The target was a type II toxin-antitoxin system RelE/ParE family toxin from Pseudomonadota: MRLVISPMAEQDIEEIGDYIALDNPARALSFIEELYQQCRRIGETPKLYRRRDELGKGVRGCPYGRYLIVFSNKQDEARIERVLHMARDPGPHFAE

The starting antibody Fv, numbered sequentially along each chain, was: VH: EVQLVESGGGLVQPGGSLRLSCAASGFPFSNYNMNWVRQAPGKGLEWVGQIRTKLNGYTTHYAESVKGRFTISRDDSKNSLYLQMNSLKTEDTAVYYCARTAYILDVMAYWGQGTTVTVSS VL: DIVMTQTPLSLSVTPGQPASISCKSSQSLLNSNGFTRLNWVLQKPGQSPQRLIYEVTILHSGVPDRFSGSGSGTDFTLKISRVEAEDVGVYYCMQNLSLSTFGQGTKLEIK

Predicted starting complex, target first:
């Protein structure tokens, strides 16, 4: 399965790293490595993860820590669309 | 926006010294490992060395071709990276780039415009 | 030091045709955490280098999907499915497993 990290997801990840590094620079690097490894696991078995159609047509979500990895899957490609902080969604939580 | 601006290049004789600077802006400089990469005229890219963050003790690493002659340092309060070059040789003639890594796998991702060093008699 | 060897050192390609660049490392680039530390960098004429691909296959944001990377261990390939005029420049593979080293570069030209 081909893994692609979208421009917006790359920016999300940089912002997450910078946020964590305010208090713990070493943890910023290690956490982003864990996130990236989780993205690779998504690429291996994308259908294990819950559909999140309320976030976008045909997307799924993978919780990791306080973040949600939002991705789409098509034609042997898993595309990471966003990495969102779950507590920043003030509306109803995503469809169960 | 990430910006890296190199300066301090110029003409210098063999055996001389020169100090390059890289001014960083648009990101929290102290969080990132920083690198120097050079390119001799008409040649490919050559990694020169890296300096790590304060948390990692500001440790430095160098390519064998420059070890013992070049020293990388940083001043996080000034958002600046430095390359002190001593005992310069004609083969050190190159454009020198500073480069910042990304958090994903510490890969060099953002590059300055470069500053030119010419070592000749 | 890990030596990176690219072939060919120069390519001349008709627009719309594919291009392929090989990169070989003197030792495996797989680290203990399961990441393969092989990247591709592009330097367009008169410009600074820019990141193209990281960890063998992942396209940097904004890179067209006609670019692809493949390989494992010591043998890696960059492919462009249909070369366009904007693709001219020098392509470098680069390892960041142990320090960093670049390949010699492959110059891509349009004929």
């Amino acid at each position: 399965m081909r893994l692609v990290i979208s421009p917006m997801a790359e920016q999300d990840i940089e912002e997450i790293g910078d946020y964590i590094a305010l208090d713990n620079p070493a943890r910023a690097l290690s956490f982003i490595e864990e996130l990236y490894q989780q993205c690779r696991r998504i690429g291996e078995t994308p259908k294990l993860y819950r559909r999140r159609d309320e976030l976008g047509k045909g997307v799924r979500g993978c919780p990791y820590g306080r973040y949600l990895i939002v991705f789409s899957n098509k034609q042997d490609e898993a595309r990471i669309e966003r990495v969102l902080h779950m507590a920043r969604d003030p509306g109803p939580h995503f469809a169960e | 926006e990430v910006q890296l601006v190199e300066s301090g290049g110029g003409l210098v004789q063999p055996g001389g010294s020169l100090r390059l600077s890289c001014a960083a802006s648009g990101f929290p400089f102290s969080n990132y490992n920083m690198n120097w990469v050079r390119q001799a005229p008409g040649k490919g890219l050559e990694w020169v060395g890296q300096i790590r963050t304060k948390l990692n003790g500001y440790t430095t690493h160098y390519a064998e071709s420059v070890k013992g002659r070049f020293t990388i340092s940083r001043d996080d309060s000034k958002n600046s990276l430095y390359l002190q070059m001593n005992s310069l040789k004609t083969e050190d003639t190159a454009v020198y780039y500073c480069a910042r890594t990304a958090y994903i796998l510490d890969v060099m991702a953002y590059w300055g415009q470069g500053t030119t060093v010419t070592v000749s008699s | 030091d890990i030596v990176m060897t690219q072939t060919p050192l120069s390519l001349s390609v008709t627009p719309g045709q594919p291009a392929s660049i090989s990169c070989k490392s003197s030792q495996s680039l797989l680290n203990s955490n399961g990441f393969t530390r092989l990247n591709w960098v592009l330097q367009k004429p008169g410009q600074s280098p820019q990141r193209l691909i990281y960890e063998v296959t992942i396209l940097h944001s904004g890179v067209p999907d006609r670019f692809s990377g493949s390989g494992s261990g010591t043998d890696f390939t960059l492919k462009i499915s249909r070369v366009e005029a904007e693709d001219v420049g020098v392509y470098y593979c680069m390892q960041n497993l142990s320090l960093s080293t670049f390949g010699q570069g492959t110059k891509l030209e349009i004929k």

Nothing was tested at the bench; all structures and binding effects were computed predictions.

The first variant changed H:proline 28 to tyrosine and H:alanine 102 to tyrosine (H: and L: mark the heavy and light chains, and target residues carry no prefix). The proline had rested against Asp18, while the alanine only grazed Glu14. The pair ranked far lower than the start and could not be placed reliably. Either new ring may have been too bulky.

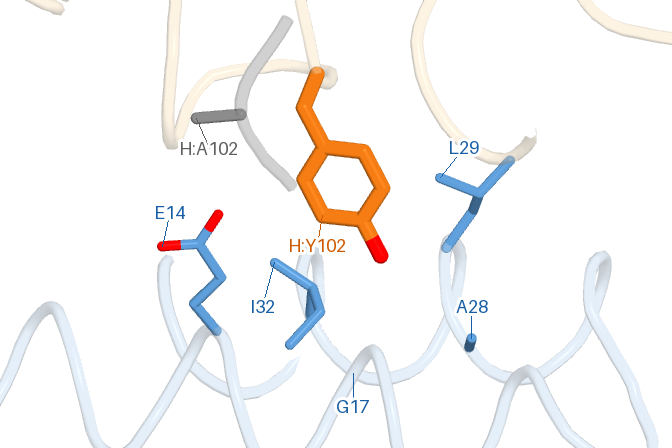
H:alanine 102 to tyrosine near Glu14, Leu29 and Ile32, with the old side chain gray, the new one orange and target residues blue. In every panel, a dashed line is a polar contact in that particular model; the text follows the consensus of the predictions, so the two can differ.

Next came L:phenylalanine 35 to asparagine, in CDR-L1, where the ring lay across Glu33, Tyr36, Gln37 and Arg40 on a target helix. This was expected to reduce affinity sharply. No dependable pose emerged, probably because a small polar amide could not cover that surface.

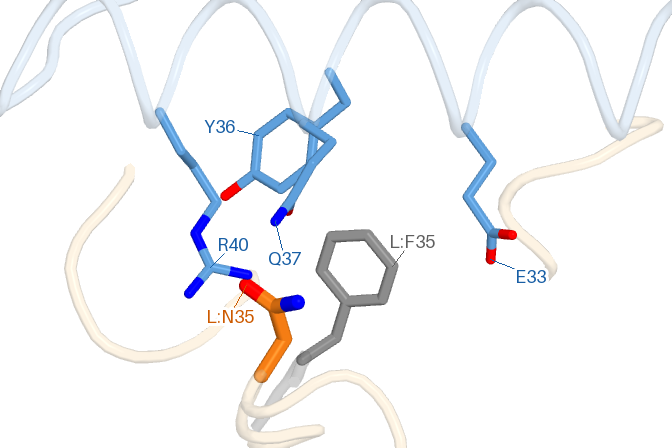
L:phenylalanine 35 to asparagine, laid onto the earlier pose beside Glu33, Tyr36, Gln37 and Arg40.

In CDR-H3, H:isoleucine 104 to tyrosine replaced a side chain nestled against Ile13 and Tyr36. The modelled interaction got much weaker, and its geometry became uncertain. That hydrophobic patch may have had no room for a long ring with a polar tip.

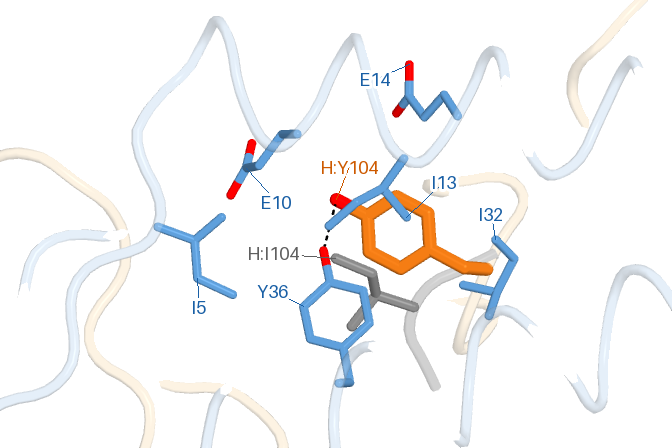
H:isoleucine 104 to tyrosine among Ile5, Ile13, Ile32 and Tyr36.

H:arginine 100 to alanine, at the base of that loop, changed the salt-bridge partner of Glu14. It was predicted to destabilize the complex severely. With no convincing pose left, the simplest inference was that the charge pair helped anchor the loop.

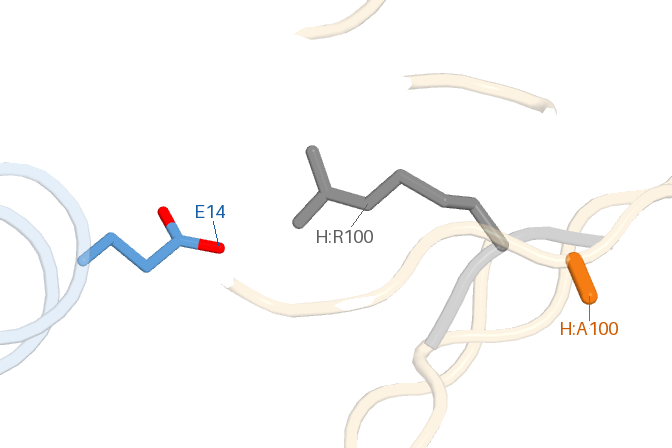
H:arginine 100 to alanine opposite Glu14.

L:phenylalanine 35 to histidine put a different aromatic residue in the position facing Tyr36 and its helical neighbours. This variant ranked far lower, with no settled binding mode. Aromatic character alone seemed insufficient, histidine being smaller and more polar.

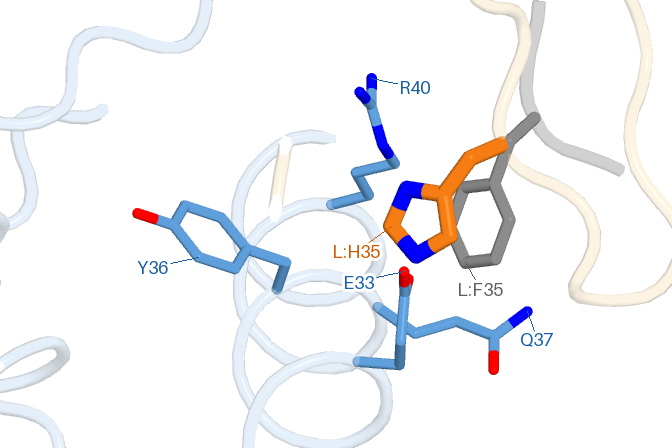
L:phenylalanine 35 to histidine beside Glu33, Tyr36, Gln37 and Arg40.

L:phenylalanine 35 to isoleucine offered the same helix an aliphatic side chain. Predicted affinity fell steeply, and the contacts could not be assigned. Hydrophobicity alone apparently fell short too, perhaps because a branched chain lacks the broad, flat face of a ring.

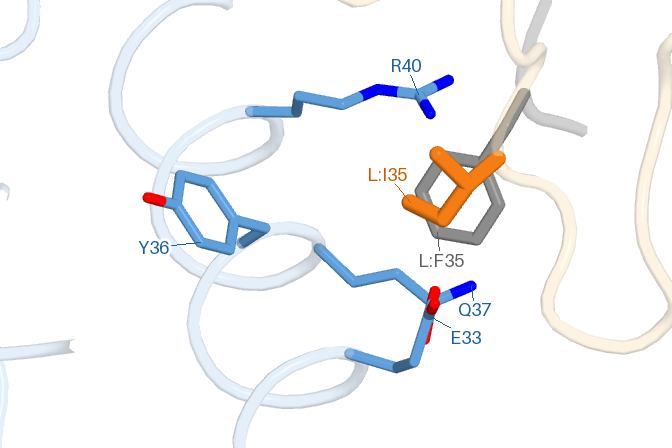
L:phenylalanine 35 to isoleucine facing Glu33, Tyr36, Gln37 and Arg40.

Another variant combined L:phenylalanine 35 to isoleucine with L:asparagine 31 to serine, at a CDR-L1 position without consistent target contact. It ranked far below the start, which was still the current lead. Its placement was unreliable, and serine evidently did not compensate for the missing ring.

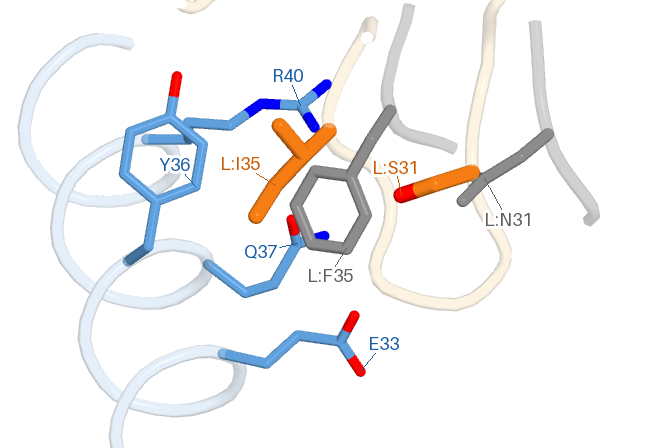
L:phenylalanine 35 to isoleucine and L:asparagine 31 to serine, laid onto the earlier pose near Glu33, Tyr36, Gln37 and Arg40.

In CDR-L2, L:glutamate 55 to tyrosine replaced a residue that hydrogen-bonded to Tyr36 and formed a salt bridge with Arg40. The substitution was predicted to destabilize the complex greatly. No clear arrangement resulted, plausibly because tyrosine, though able to hydrogen-bond, offered the arginine no negative charge.

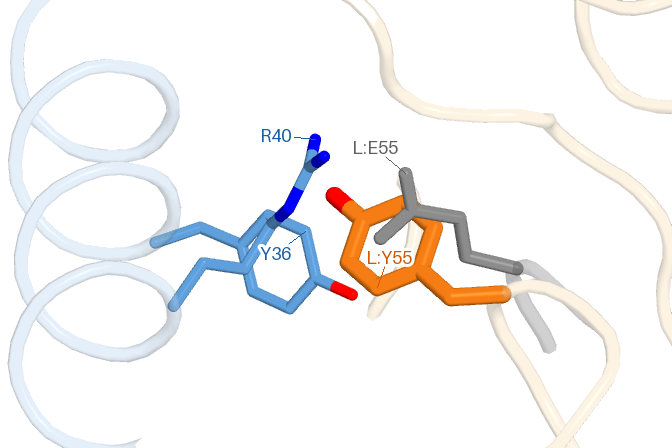
L:glutamate 55 to tyrosine, laid onto the earlier pose with Tyr36 and Arg40.

Back in CDR-H3 came H:tyrosine 103 to arginine. The tyrosine had touched Glu14, Gly17, Asp18, Leu29 and Ile32, with a hydrogen bond to Asp18 and a backbone hydrogen bond to Glu14. The substitution was expected to enhance affinity, and this variant became the current lead. Arginine kept the backbone bond and the packing against Glu14 and Gly17, and formed a salt bridge with Asp18. Complementing this acidic patch probably outweighed losing Leu29 and Ile32.

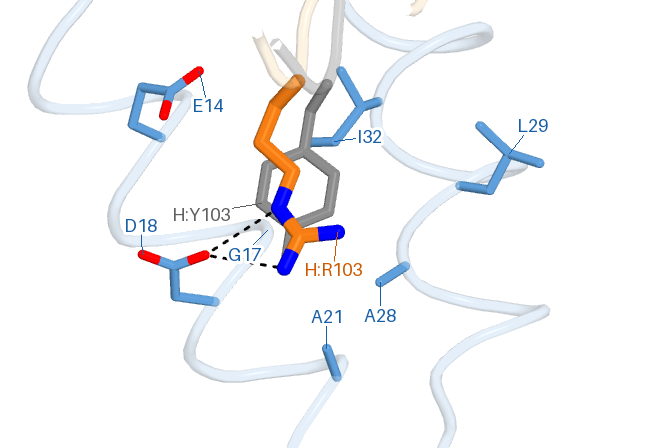
H:tyrosine 103 to arginine among Glu14, Gly17, Asp18, Leu29 and Ile32.

On that background, H:tyrosine 110 to leucine altered a residue at the end of CDR-H3 that only brushed Glu14. The modelled interaction became far weaker, leaving no trustworthy pose. So slight a contact did not explain this; the ring may have supported the loop itself.

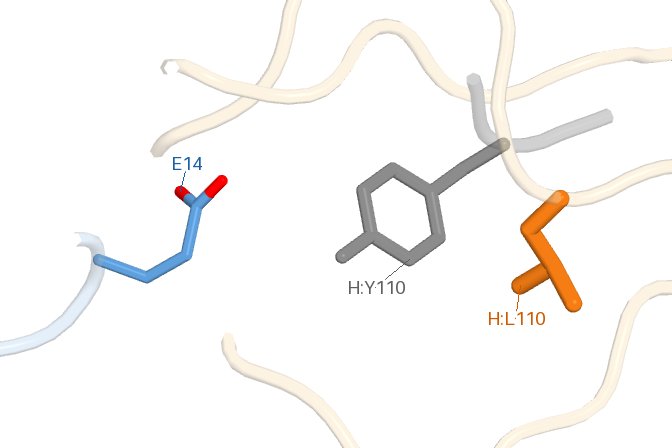
H:tyrosine 110 to leucine near Glu14.

L:glutamate 55 to tryptophan was paired with L:isoleucine 58 to leucine, also in CDR-L2. The glutamate had engaged Tyr36 and Arg40, and the isoleucine had touched Leu3. The variant ranked far lower, its orientation unresolved. Losing the salt bridge would fit the earlier result at L:Glu55, although the leucine could also have contributed.

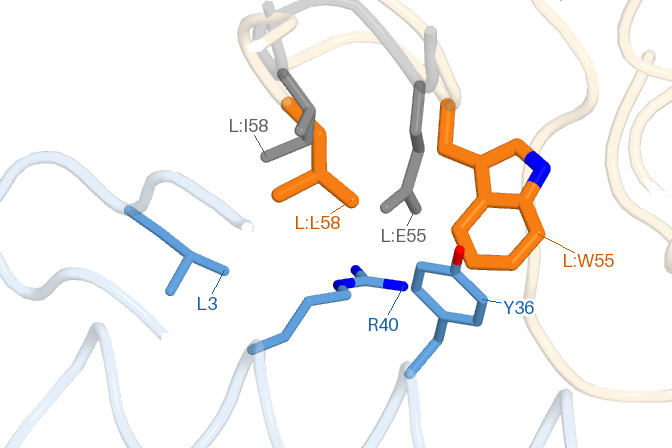
L:glutamate 55 to tryptophan and L:isoleucine 58 to leucine, with Leu3, Tyr36 and Arg40.

H:proline 28 to threonine, at the CDR-H1 contact with Asp18, then accompanied L:phenylalanine 35 to isoleucine, over the Tyr36 helix. Together they were expected to reduce affinity greatly, and no credible pose was obtained. The isoleucine had been costly alone, so this said little about threonine.

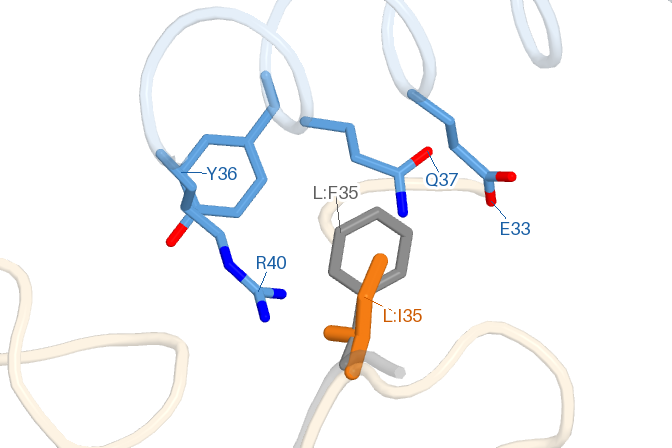
L:phenylalanine 35 to isoleucine, superimposed on the earlier pose with Glu33, Tyr36, Gln37 and Arg40.

H:proline 28 to threonine was also combined with H:leucine 105 to serine, changing contacts with Asp18 and Tyr36 respectively. The prediction was a much less stable complex of uncertain structure. Serine may have left Tyr36 poorly covered by CDR-H3, but the two effects could not be separated.

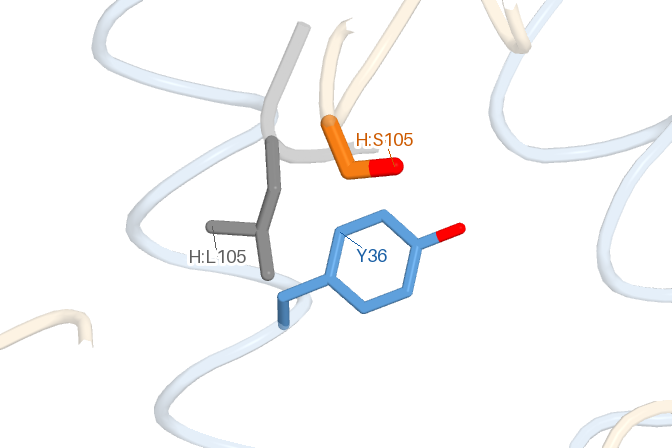
H:leucine 105 to serine beside Tyr36.

H:arginine 103 to tryptophan exchanged the residue that lay against Glu14 and Gly17 and paired with Asp18. The modelled interaction got stronger, making this the current lead. Tryptophan retained the Glu14 and Gly17 contacts, hydrogen-bonded to Asp18, and reached Ala21, Ala28, Leu29 and Ile32. Nearby, H:Asn31 gained a hydrogen bond to the Ala21 backbone and H:Ile104 met Ile32, although some packing was lost, including H:Pro28 against Asp18. The indole likely suited this site because it could fill the space beside glycine and alanines while still donating a hydrogen bond.

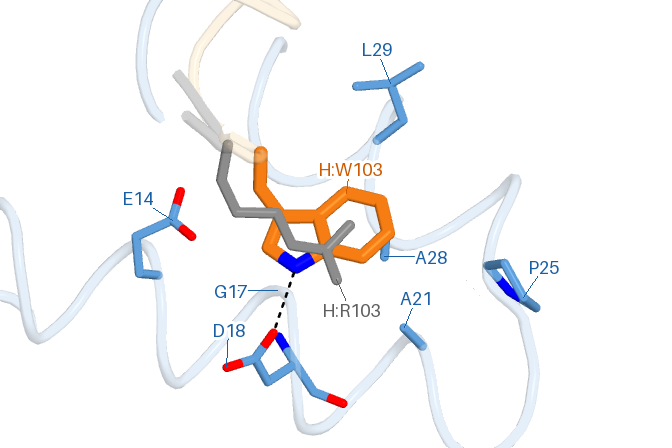
H:arginine 103 to tryptophan among Glu14, Gly17, Asp18, Ala21, Ala28 and Leu29.

With tryptophan carried forward, H:leucine 105 to tyrosine changed a packing partner of Tyr36. This variant ranked far lower. The new ring still touched Tyr36, but H:Asn31 lost its hydrogen bond and H:Ile104 lost Ile32, while other residues gained packing against Asp18 and Pro25. The extra bulk may have shifted the interface into a poorer fit.

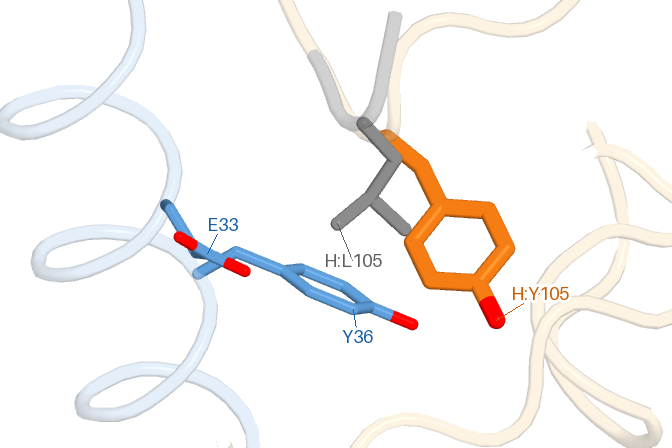
H:leucine 105 to tyrosine near Glu33 and Tyr36.

H:alanine 102 to valine came together with H:isoleucine 104 to valine. The alanine had scarcely reached Glu14, whereas the isoleucine contacted Ile13, Ile32 and Tyr36. Expected affinity dropped heavily, and the binding geometry was undetermined. Crowding at the first position, underfilling at the second, or both could have been responsible.

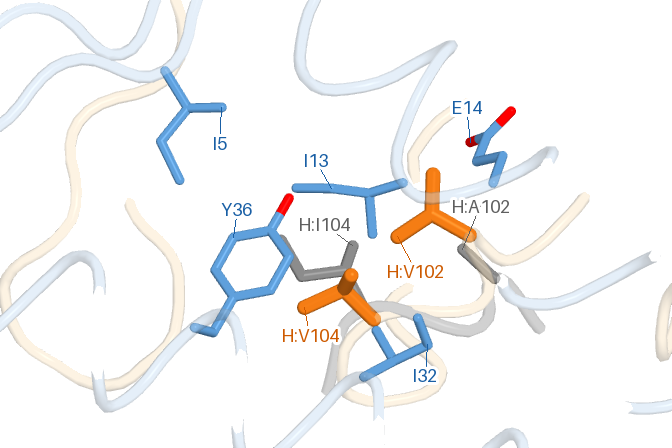
H:alanine 102 to valine and H:isoleucine 104 to valine near Ile13, Glu14, Ile32 and Tyr36.

Another variant joined H:proline 28 to threonine with H:tryptophan 103 to arginine. By then the proline had no steady contact, while the tryptophan spanned the helices bearing Asp18 and Leu29. The combination was predicted to destabilize the complex substantially. Threonine only skimmed Asp18; arginine restored the salt bridge but lacked contact with Ala21, Ala28 and Leu29. This fitted the earlier preference for tryptophan, though threonine's share remained unknown.

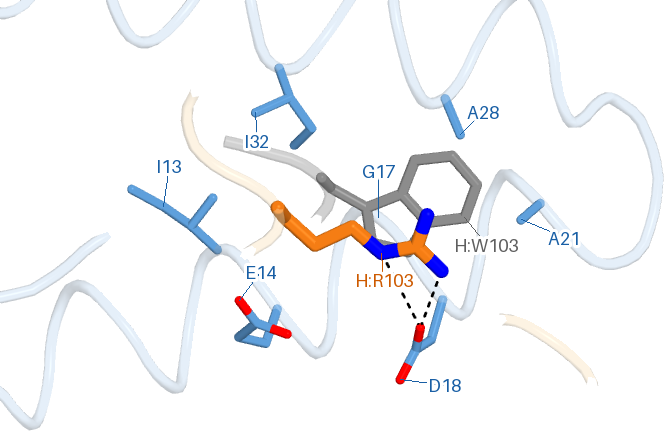
H:tryptophan 103 to arginine among Glu14, Gly17, Asp18, Ala21, Ala28 and Ile32.

H:asparagine 31 to phenylalanine, in CDR-H1, was paired with H:aspartate 106 to glutamine, in CDR-H3. The asparagine had touched Ala21 and Pro25 and bonded to the Ala21 backbone; the aspartate had rested against Leu29. The variant ranked higher and became the current lead. Phenylalanine gave up the hydrogen bond but covered Asp18, Ala21 and Leu22, and glutamine stayed against Leu29. H:Pro28 and H:Leu55 regained Asp18 and Pro25 respectively, while H:Ile104 lost Ile32. Broader nonpolar packing or removal of a charge beside leucine might have helped, but neither was tested alone.

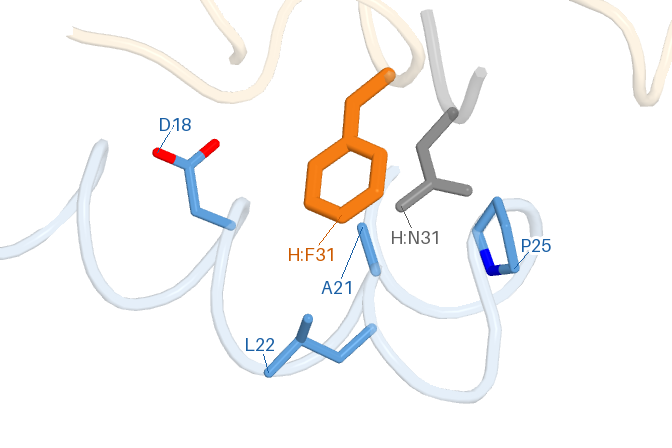
H:asparagine 31 to phenylalanine beside Asp18, Ala21, Leu22 and Pro25.

That variant, carrying H:Phe31, H:Trp103 and H:Gln106, was the best overall and ranked far above the start, with a confidently predicted interface. Its sequence was: VH: EVQLVESGGGLVQPGGSLRLSCAASGFPFSFYNMNWVRQAPGKGLEWVGQIRTKLNGYTTHYAESVKGRFTISRDDSKNSLYLQMNSLKTEDTAVYYCARTAWILQVMAYWGQGTTVTVSS VL: DIVMTQTPLSLSVTPGQPASISCKSSQSLLNSNGFTRLNWVLQKPGQSPQRLIYEVTILHSGVPDRFSGSGSGTDFTLKISRVEAEDVGVYYCMQNLSLSTFGQGTKLEIK

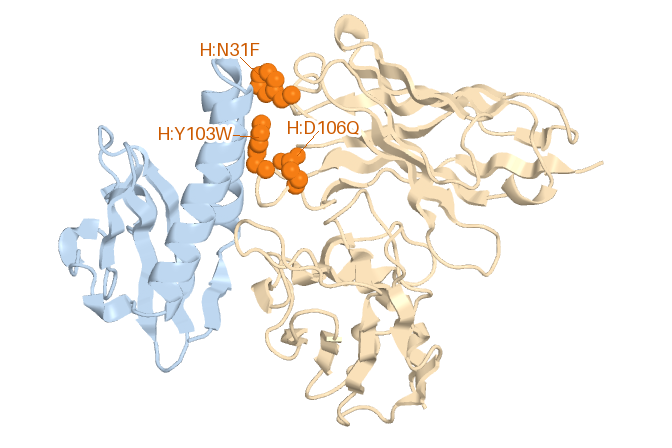
The final complex, with the target pale blue, the binder pale orange and side chains that differ from the start as orange spheres.

So what did this target want? The predictions favored a large ring with a hydrogen-bond donor between the helices, as H:Trp103 provided, with arginine next and tyrosine behind. They favored opposite charges at two sites, H:Arg100 facing Glu14 and L:Glu55 facing Arg40. Around Tyr36, they preferred the flat, nonpolar L:Phe35 and the aliphatic H:Ile104 and H:Leu105. H:Phe31 and H:Gln106 were favored as a pair, while L:Tyr54, L:His60 and L:Ser61 hydrogen-bonded to Glu10 but were never varied. The changes to avoid, by these predictions, were removing either charged partner, replacing L:Phe35 or H:Tyr110 with something smaller, and putting tyrosine in place of H:Ile104 or H:Leu105.